# Minibinder changes against an Imm33 domain protein

The target is the immunity protein Imm33 domain-containing protein from an unclassified Frondihabitans.

Target sequence: MTTEFIRHAGDSLASTRILDGSSPLGWAFREAPVAPEDNGWRFLSQDDNETFINTPGNIRVADFNAVAEIEPAVIAIYGFPVGTDLTFVIEPSGARKFVDNTTREEVALPYLP

Starting binder sequence: MKFSLDISFEEFIEIVEETKKKWESSIKELAEEYGVDFDELKKEYEPILIVNIRIFFRMYERKQR

Folding the sequences together gives this model.
């Protein structure tokens, strides 16, 4: 059972390395959906390279709330529009932030509980 | 920038075509293993393949501008 952080959040595509816990989130972007249940979010791990991404099975459909259970910071960006393109950074302190790949500035995030 | 590639257009196209072949082969193996129709299974995976190619294109595109 997956915690429902956001009702009707839909599905995303996510690296198996995020889903199995072997590598943390590194790249999050939102694009036009390819199916009715697809919310447009794509989540790649810090370790994903082009070979991994281009290998069948390494990027999978995942309930958005399942990704949020693994990395709660994605809750804060859920409502960002199609075209959003972010690098995810875990600082040595453990602090998490998103950096906008277009503006190259840290993204202001809404408060989460 | 992380998640970018500096490759030629010709190399980009070659990798896309190889990726499509890998997907077709993987789908054929799954269809045989589970005894399901290949064309139906291929249709089911097509949106995921499209997304995988879009991710790769974003990496390529970053180095072009």
């Amino acid at each position: 059972m997956t915690t429902e952080f956001i009702r009707h959040a839909g599905d995303s595509l996510a690296s198996t390395r995020i889903l199995d816990g072997s590598s943390p989130l590194g790249w999050a972007f939102r694009e036009a959906p390819v199916a009715p249940e697809d919310n447009g979010w794509r989540f790649l791990s810090q370790d994903d390279n082009e070979t991994f991404i281009n290998t069948p099975g390494n990027i999978r459909v995942a309930d958005f709330n399942a990704v949020a259970e693994i990395e709660p910071a994605v809750i804060a960006i859920y409502g960002f529009p199609v075209g959003t393109d972010l690098t995810f950074v875990i600082e040595p302190s453990g602090a998490r932030k998103f950096v906008d790949n277009t503006t190259r500035e840290e993204v202001a995030l809404p408060y989460l509980p | 920038m992380k998640f970018s590639l500096d490759i030629s257009f010709e190399e980009f196209i070659e990798i896309v075509e190889e990726t499509k072949k890998k997907w077709e082969s993987s789908i054929k193996e799954l269809a045989e293993e589970y005894g399901v129709d290949f064309d139906e299974l291929k249709k089911e995976y097509e949106p995921i393949l499209i997304v995988n190619i879009r991710i790769f294109f974003r990496m390529y595109e970053r180095k072009q501008r």

Every structure and effect described here comes from computational prediction, not from measurement.

## Step 1: S26Y + R62K

S26Y + R62K is predicted to improve binding over the starting design and becomes the running best. On binder helix 1, the larger Y26 keeps serine's contact with target P56 and also reaches G57. On helix 2, K62 retains the salt bridge to target D85 but gives up arginine's packing against W27. Binder N52 also leaves target I59. The tyrosine's broader coverage may explain the gain, but neither change is tested alone.

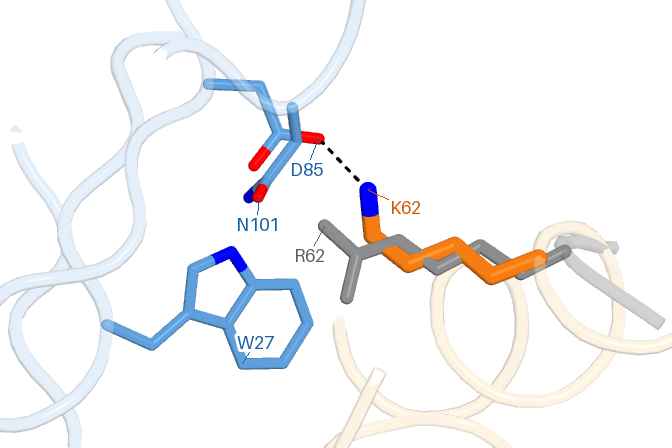
R62K beside target W27, D85 and N101, with the old side chain gray, the new one orange and target residues blue. Each close-up shows one of several predicted models, with close polar atoms joined by dashes; a bond that most other predictions lack is treated as absent in the text.

## Step 2: N52S

With N52S, the modelled interaction gets much weaker, and the change is dropped. In the running best, N52 on binder helix 2 hydrogen-bonds to target N54 and the backbone of I53. Serine may be too short to replace these bonds, although the variant cannot be placed reliably enough to tell.

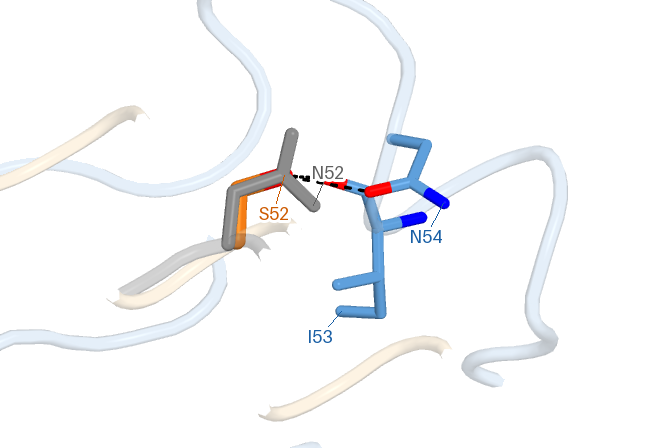
N52S with target I53 and N54.

## Step 3: I15L + F56L

I15L + F56L is computed to be favorable, and both changes carry forward. Binder position 15, on helix 1, only grazes target N54 with either side chain. On helix 2, F56 lies against target E50 and N54, whereas L56 lies against E50 and I53. Binder K22 now packs and hydrogen-bonds with target N54, binder N52 returns to target I59, and binder M1 leaves target N101. Removing the bulky ring plausibly opens target N54 to helix 1, though the credit belongs to the pair.

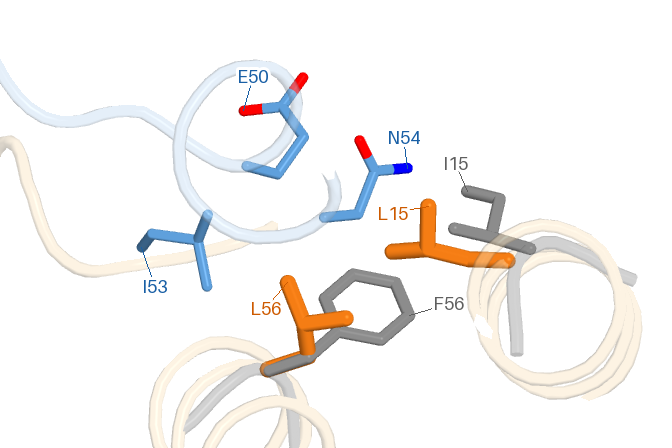
F56L and I15L near target E50, I53 and N54.

## Step 4: N52S

Made on the updated running best, N52S is predicted to improve binding and is kept. Here binder N52 simply rests against target I59, and S52 only brushes target I53 and I59. The asparagine no longer has the hydrogen bonds it had in step 2, which may be why it can now be replaced. The contacts do not explain the gain itself.

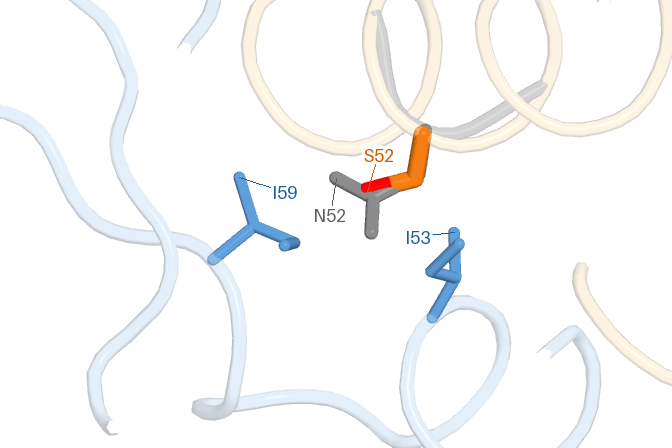
N52S with target I53 and I59.

## Step 5: W23I + L56N

W23I + L56N is predicted to impair binding severely and is discarded. Beforehand, W23 on binder helix 1 covers target P56, and binder L56 meets target E50 and I53. The variant has no dependable modelled placement. Taking an aromatic ring off the proline or making a packing residue polar could each be costly.

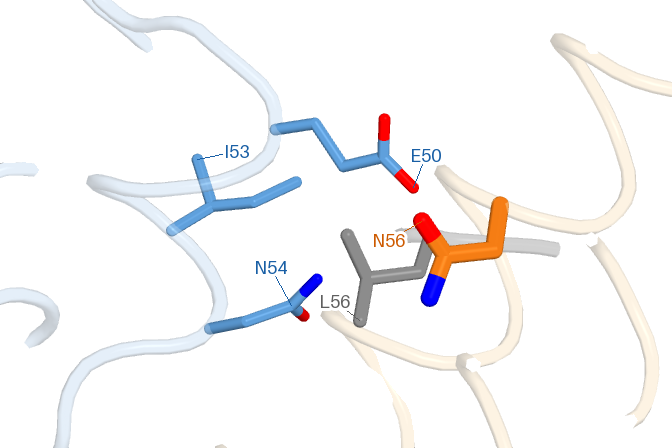
L56N near target E50, I53 and N54.

## Step 6: F57K

F57K leaves predicted binding about the same, so the running best stands. Neither side chain at this helix 2 position holds a steady contact with the target, which probably explains the tolerance for a charge. Binder L15 gains contact with target E50 without evident benefit.

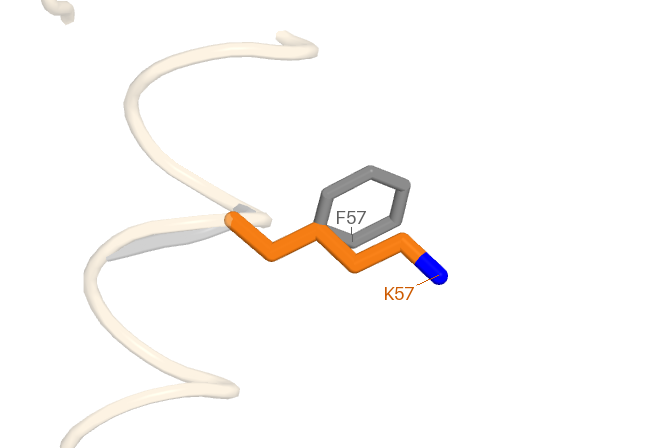
F57K, with no target residue close enough to draw.

## Step 7: V51T + L56I

The modelled interaction gets much weaker with V51T + L56I, and neither is kept. On binder helix 2, V51 sits among target L13, V34 and R42; T51 loses V34. Binder I56 keeps target I53 but trades E50 for N54. Binder R54 loses its packing and salt bridge with target E31, while binder L15 gains target E50. A hydroxyl may suit this largely nonpolar patch poorly, but isoleucine's different branching could also contribute.

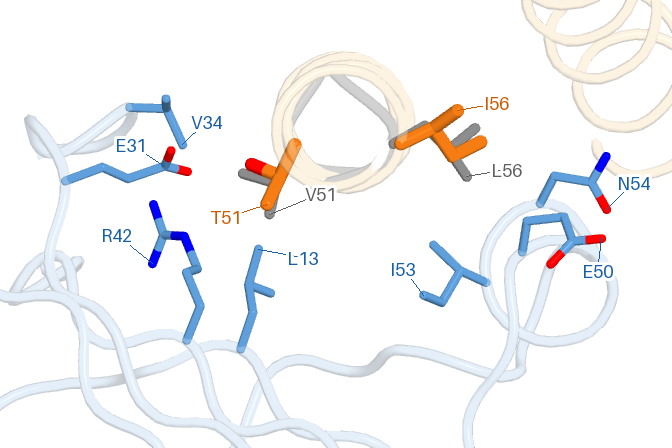
V51T and L56I among target L13, E31, V34, R42, E50, I53 and N54.

## Step 8: S52K + R58Y

S52K + R58Y is computed to be strongly unfavorable and is dropped. Binder K52 adds hydrogen bonds to the target backbone at I53 and T55 and packs against N54 and I59. Further along helix 2, Y58 still lies on target W27 and F29, but a hydrogen bond replaces arginine's salt bridge to E31. Packing is lost between binder W23 and target P56, and between binder R54 and target E31. These losses may outweigh the lysine's new contacts, or the lysine may itself displace the binder.

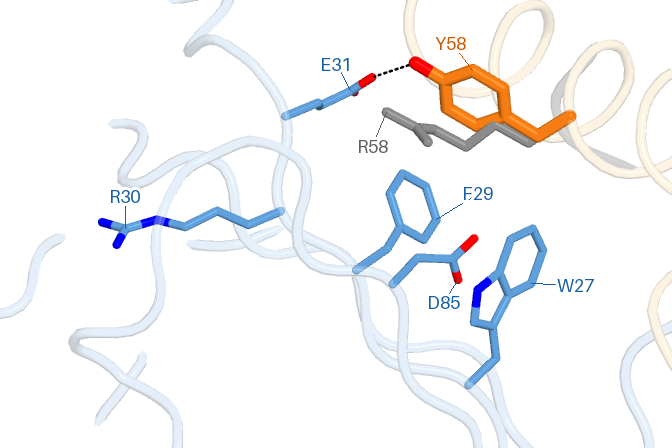
R58Y with target W27, F29, R30, E31 and D85.

## Step 9: K2R

K2R is computed to be roughly neutral and is not adopted. In the binder's N-terminal loop, R2 keeps lysine's packing against target Q46 but loses the hydrogen bond to its backbone, suggesting that this bond matters little.

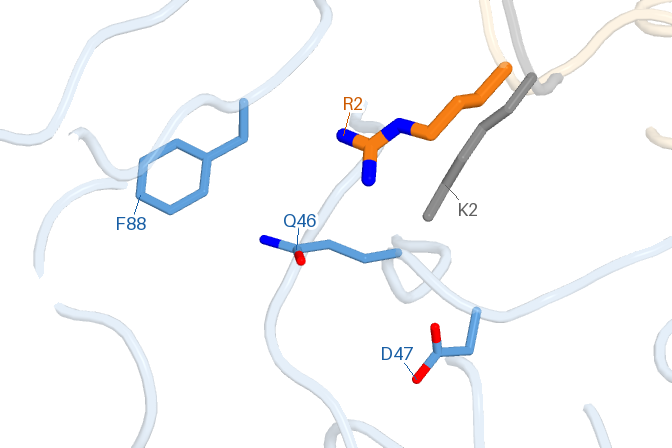
K2R near target Q46, D47 and F88.

## Step 10: V51Q

V51Q is predicted to impair binding, so valine stays. Binder Q51 still touches target L13 and V34 but loses R42. Binder P47 leaves target V34, and binder R54 and R58 both lose their salt bridges to target E31. The longer, polar side chain seems to disturb how helix 2 sits.

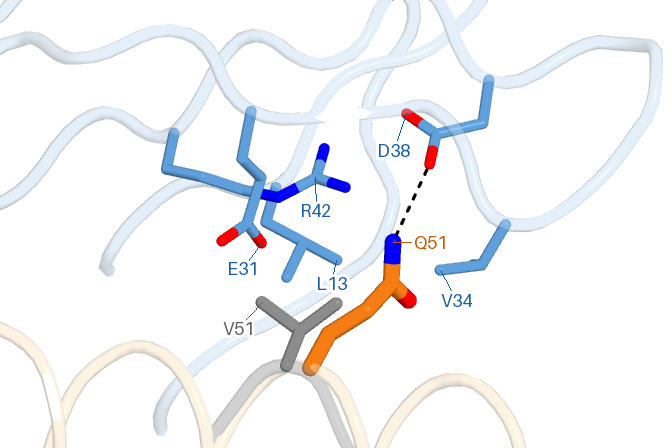
V51Q among target L13, E31, V34, D38 and R42.

## Step 11: E18D + W23Y

With E18D + W23Y, the modelled interaction gets stronger, giving a new running best. On binder helix 1, E18 hardly contacts target N54, whereas the shorter D18 hydrogen-bonds to it. Binder Y23 preserves aromatic packing on target P56. Binder T19 also gains a hydrogen bond to target N54, and binder L15 meets target E50. The richer polar network is a likely cause, though the two changes are not separated.

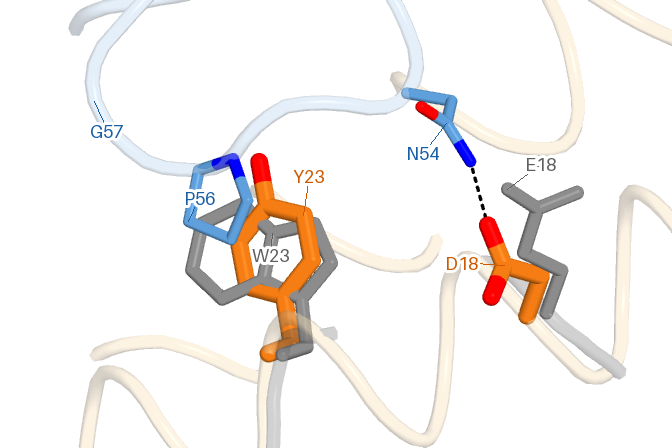
W23Y and E18D beside target N54, P56 and G57.

## Step 12: K2R + Y60W

Predicted binding hardly moves with K2R + Y60W, and the pair is set aside. Binder R2 only skims target Q46 and T87, replacing lysine's packing and hydrogen bond at Q46. Position 60 on binder helix 2 has no lasting target contact with either ring. Binder L15 loses target E50 at little apparent cost.

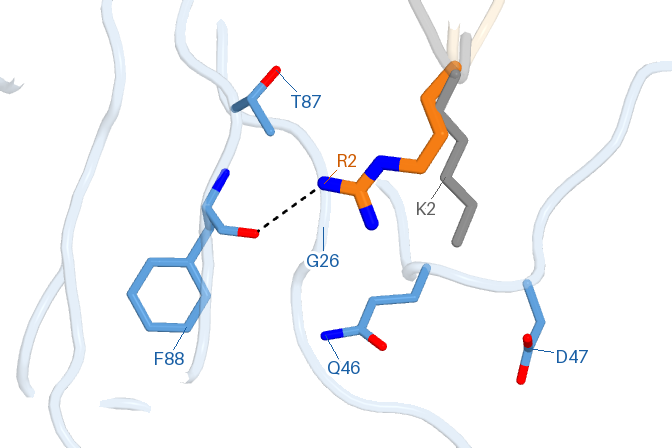
K2R with target G26, Q46, D47, T87 and F88.

## Step 13: T19N

T19N is computed to be highly unfavorable, so threonine remains. Binder N19 packs and hydrogen-bonds with target N54, as T19 does. However, binder K22 loses both its hydrogen bond and its packing there, and binder L15 leaves target E50. Asparagine appears to keep its own contacts at the expense of its helix 1 neighbors.

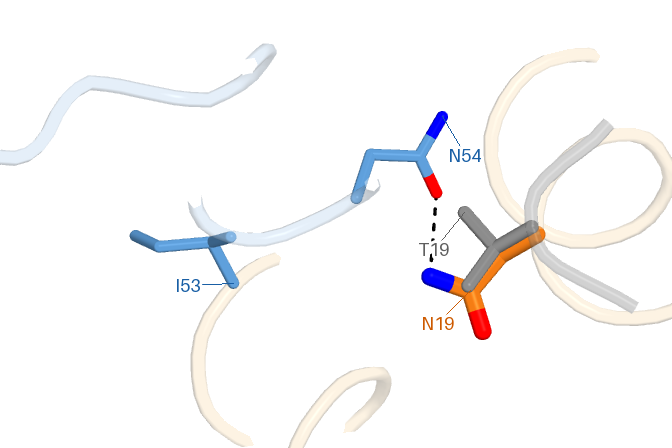
T19N beside target I53 and N54.

## Step 14: T19E + S52K

T19E + S52K is predicted to impair binding greatly and is discarded. Binder E19 touches target N54 without threonine's hydrogen bond, and binder L15 and K22 lose their contacts with that residue. Unlike the small serine, binder K52 bonds to the target backbone at I53 and T55 and lies against N54 and I59. Disruption around target N54 would fit step 13, but the lysine may share the blame.

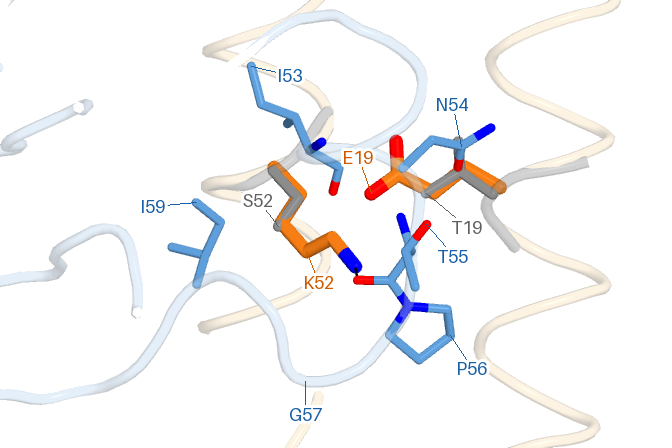
S52K and T19E with target I53, N54, T55, P56, G57 and I59.

## Step 15: K2R + F57K

The modelled interaction is essentially unchanged by K2R + F57K, and the running best stands. Binder R2 rests on target Q46 without the backbone hydrogen bond, and binder position 57 still has no steady partner. This agrees with each change made separately.

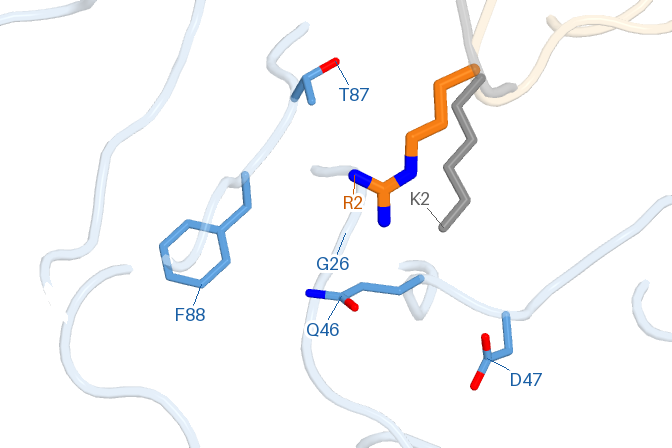
K2R near target G26, Q46, D47, T87 and F88.

## Step 16: E32K + E33K

E32K + E33K has little computed effect and is not carried forward. Neither position on binder helix 1 engages the target consistently before or after, which probably explains why reversing both charges is tolerated. Binder L15 again loses target E50.

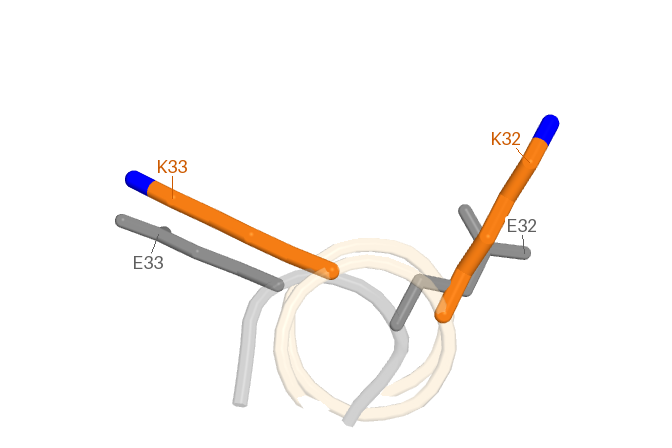
E32K and E33K, with no target residue near enough to draw.

## The overall best design

The best design comes from step 11 and carries I15L + E18D + W23Y + S26Y + N52S + F56L + R62K. It is predicted to bind far better than the starting design, with a confidently modelled interface.

Final binder sequence: MKFSLDISFEEFIELVEDTKKKYESYIKELAEEYGVDFDELKKEYEPILIVSIRILFRMYEKKQR

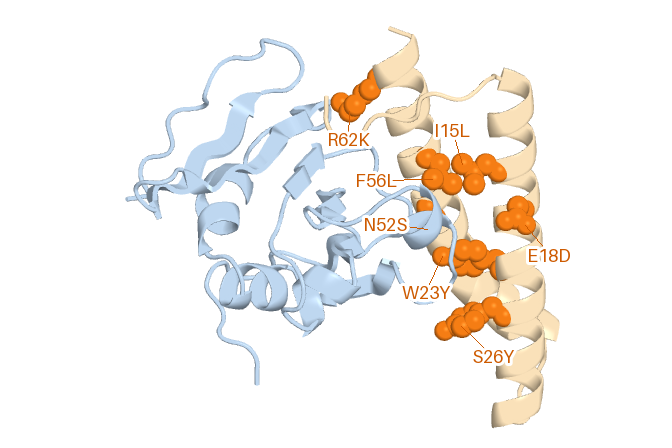
The whole final complex, with the target pale blue, the binder pale orange and side chains that differ from the start as orange spheres.

## What this target wants from a binder

The predictions favor a nonpolar face on binder helix 2. Binder P47, I48 and V51 cover the patch formed by target L13, V34 and V61, while binder I55, L56 and M59 cover the area around target W27, F29 and I53. Positive side chains border this face, with binder R54 and R58 pairing with target E31, and binder K62 with target D85. Binder F3 adds packing around target W27 and Q46. Several of these positions are never varied, so their roles rest on modelled contacts alone.

On helix 1, the favored arrangement has binder D18, T19 and K22 hydrogen-bonding to target N54, and aromatic rings at binder positions 23 and 26 against target P56. Serine is favored at binder position 52 only in the setting where asparagine has already lost its hydrogen bonds.

The predictions argue against glutamine at binder position 51 and asparagine at 19. T19E, W23I, V51T, S52K, L56N, L56I and R58Y deserve caution, although each appears only in unfavorable pairs. The changes tried at binder positions 2, 32, 33, 57 and 60 make little difference to predicted binding.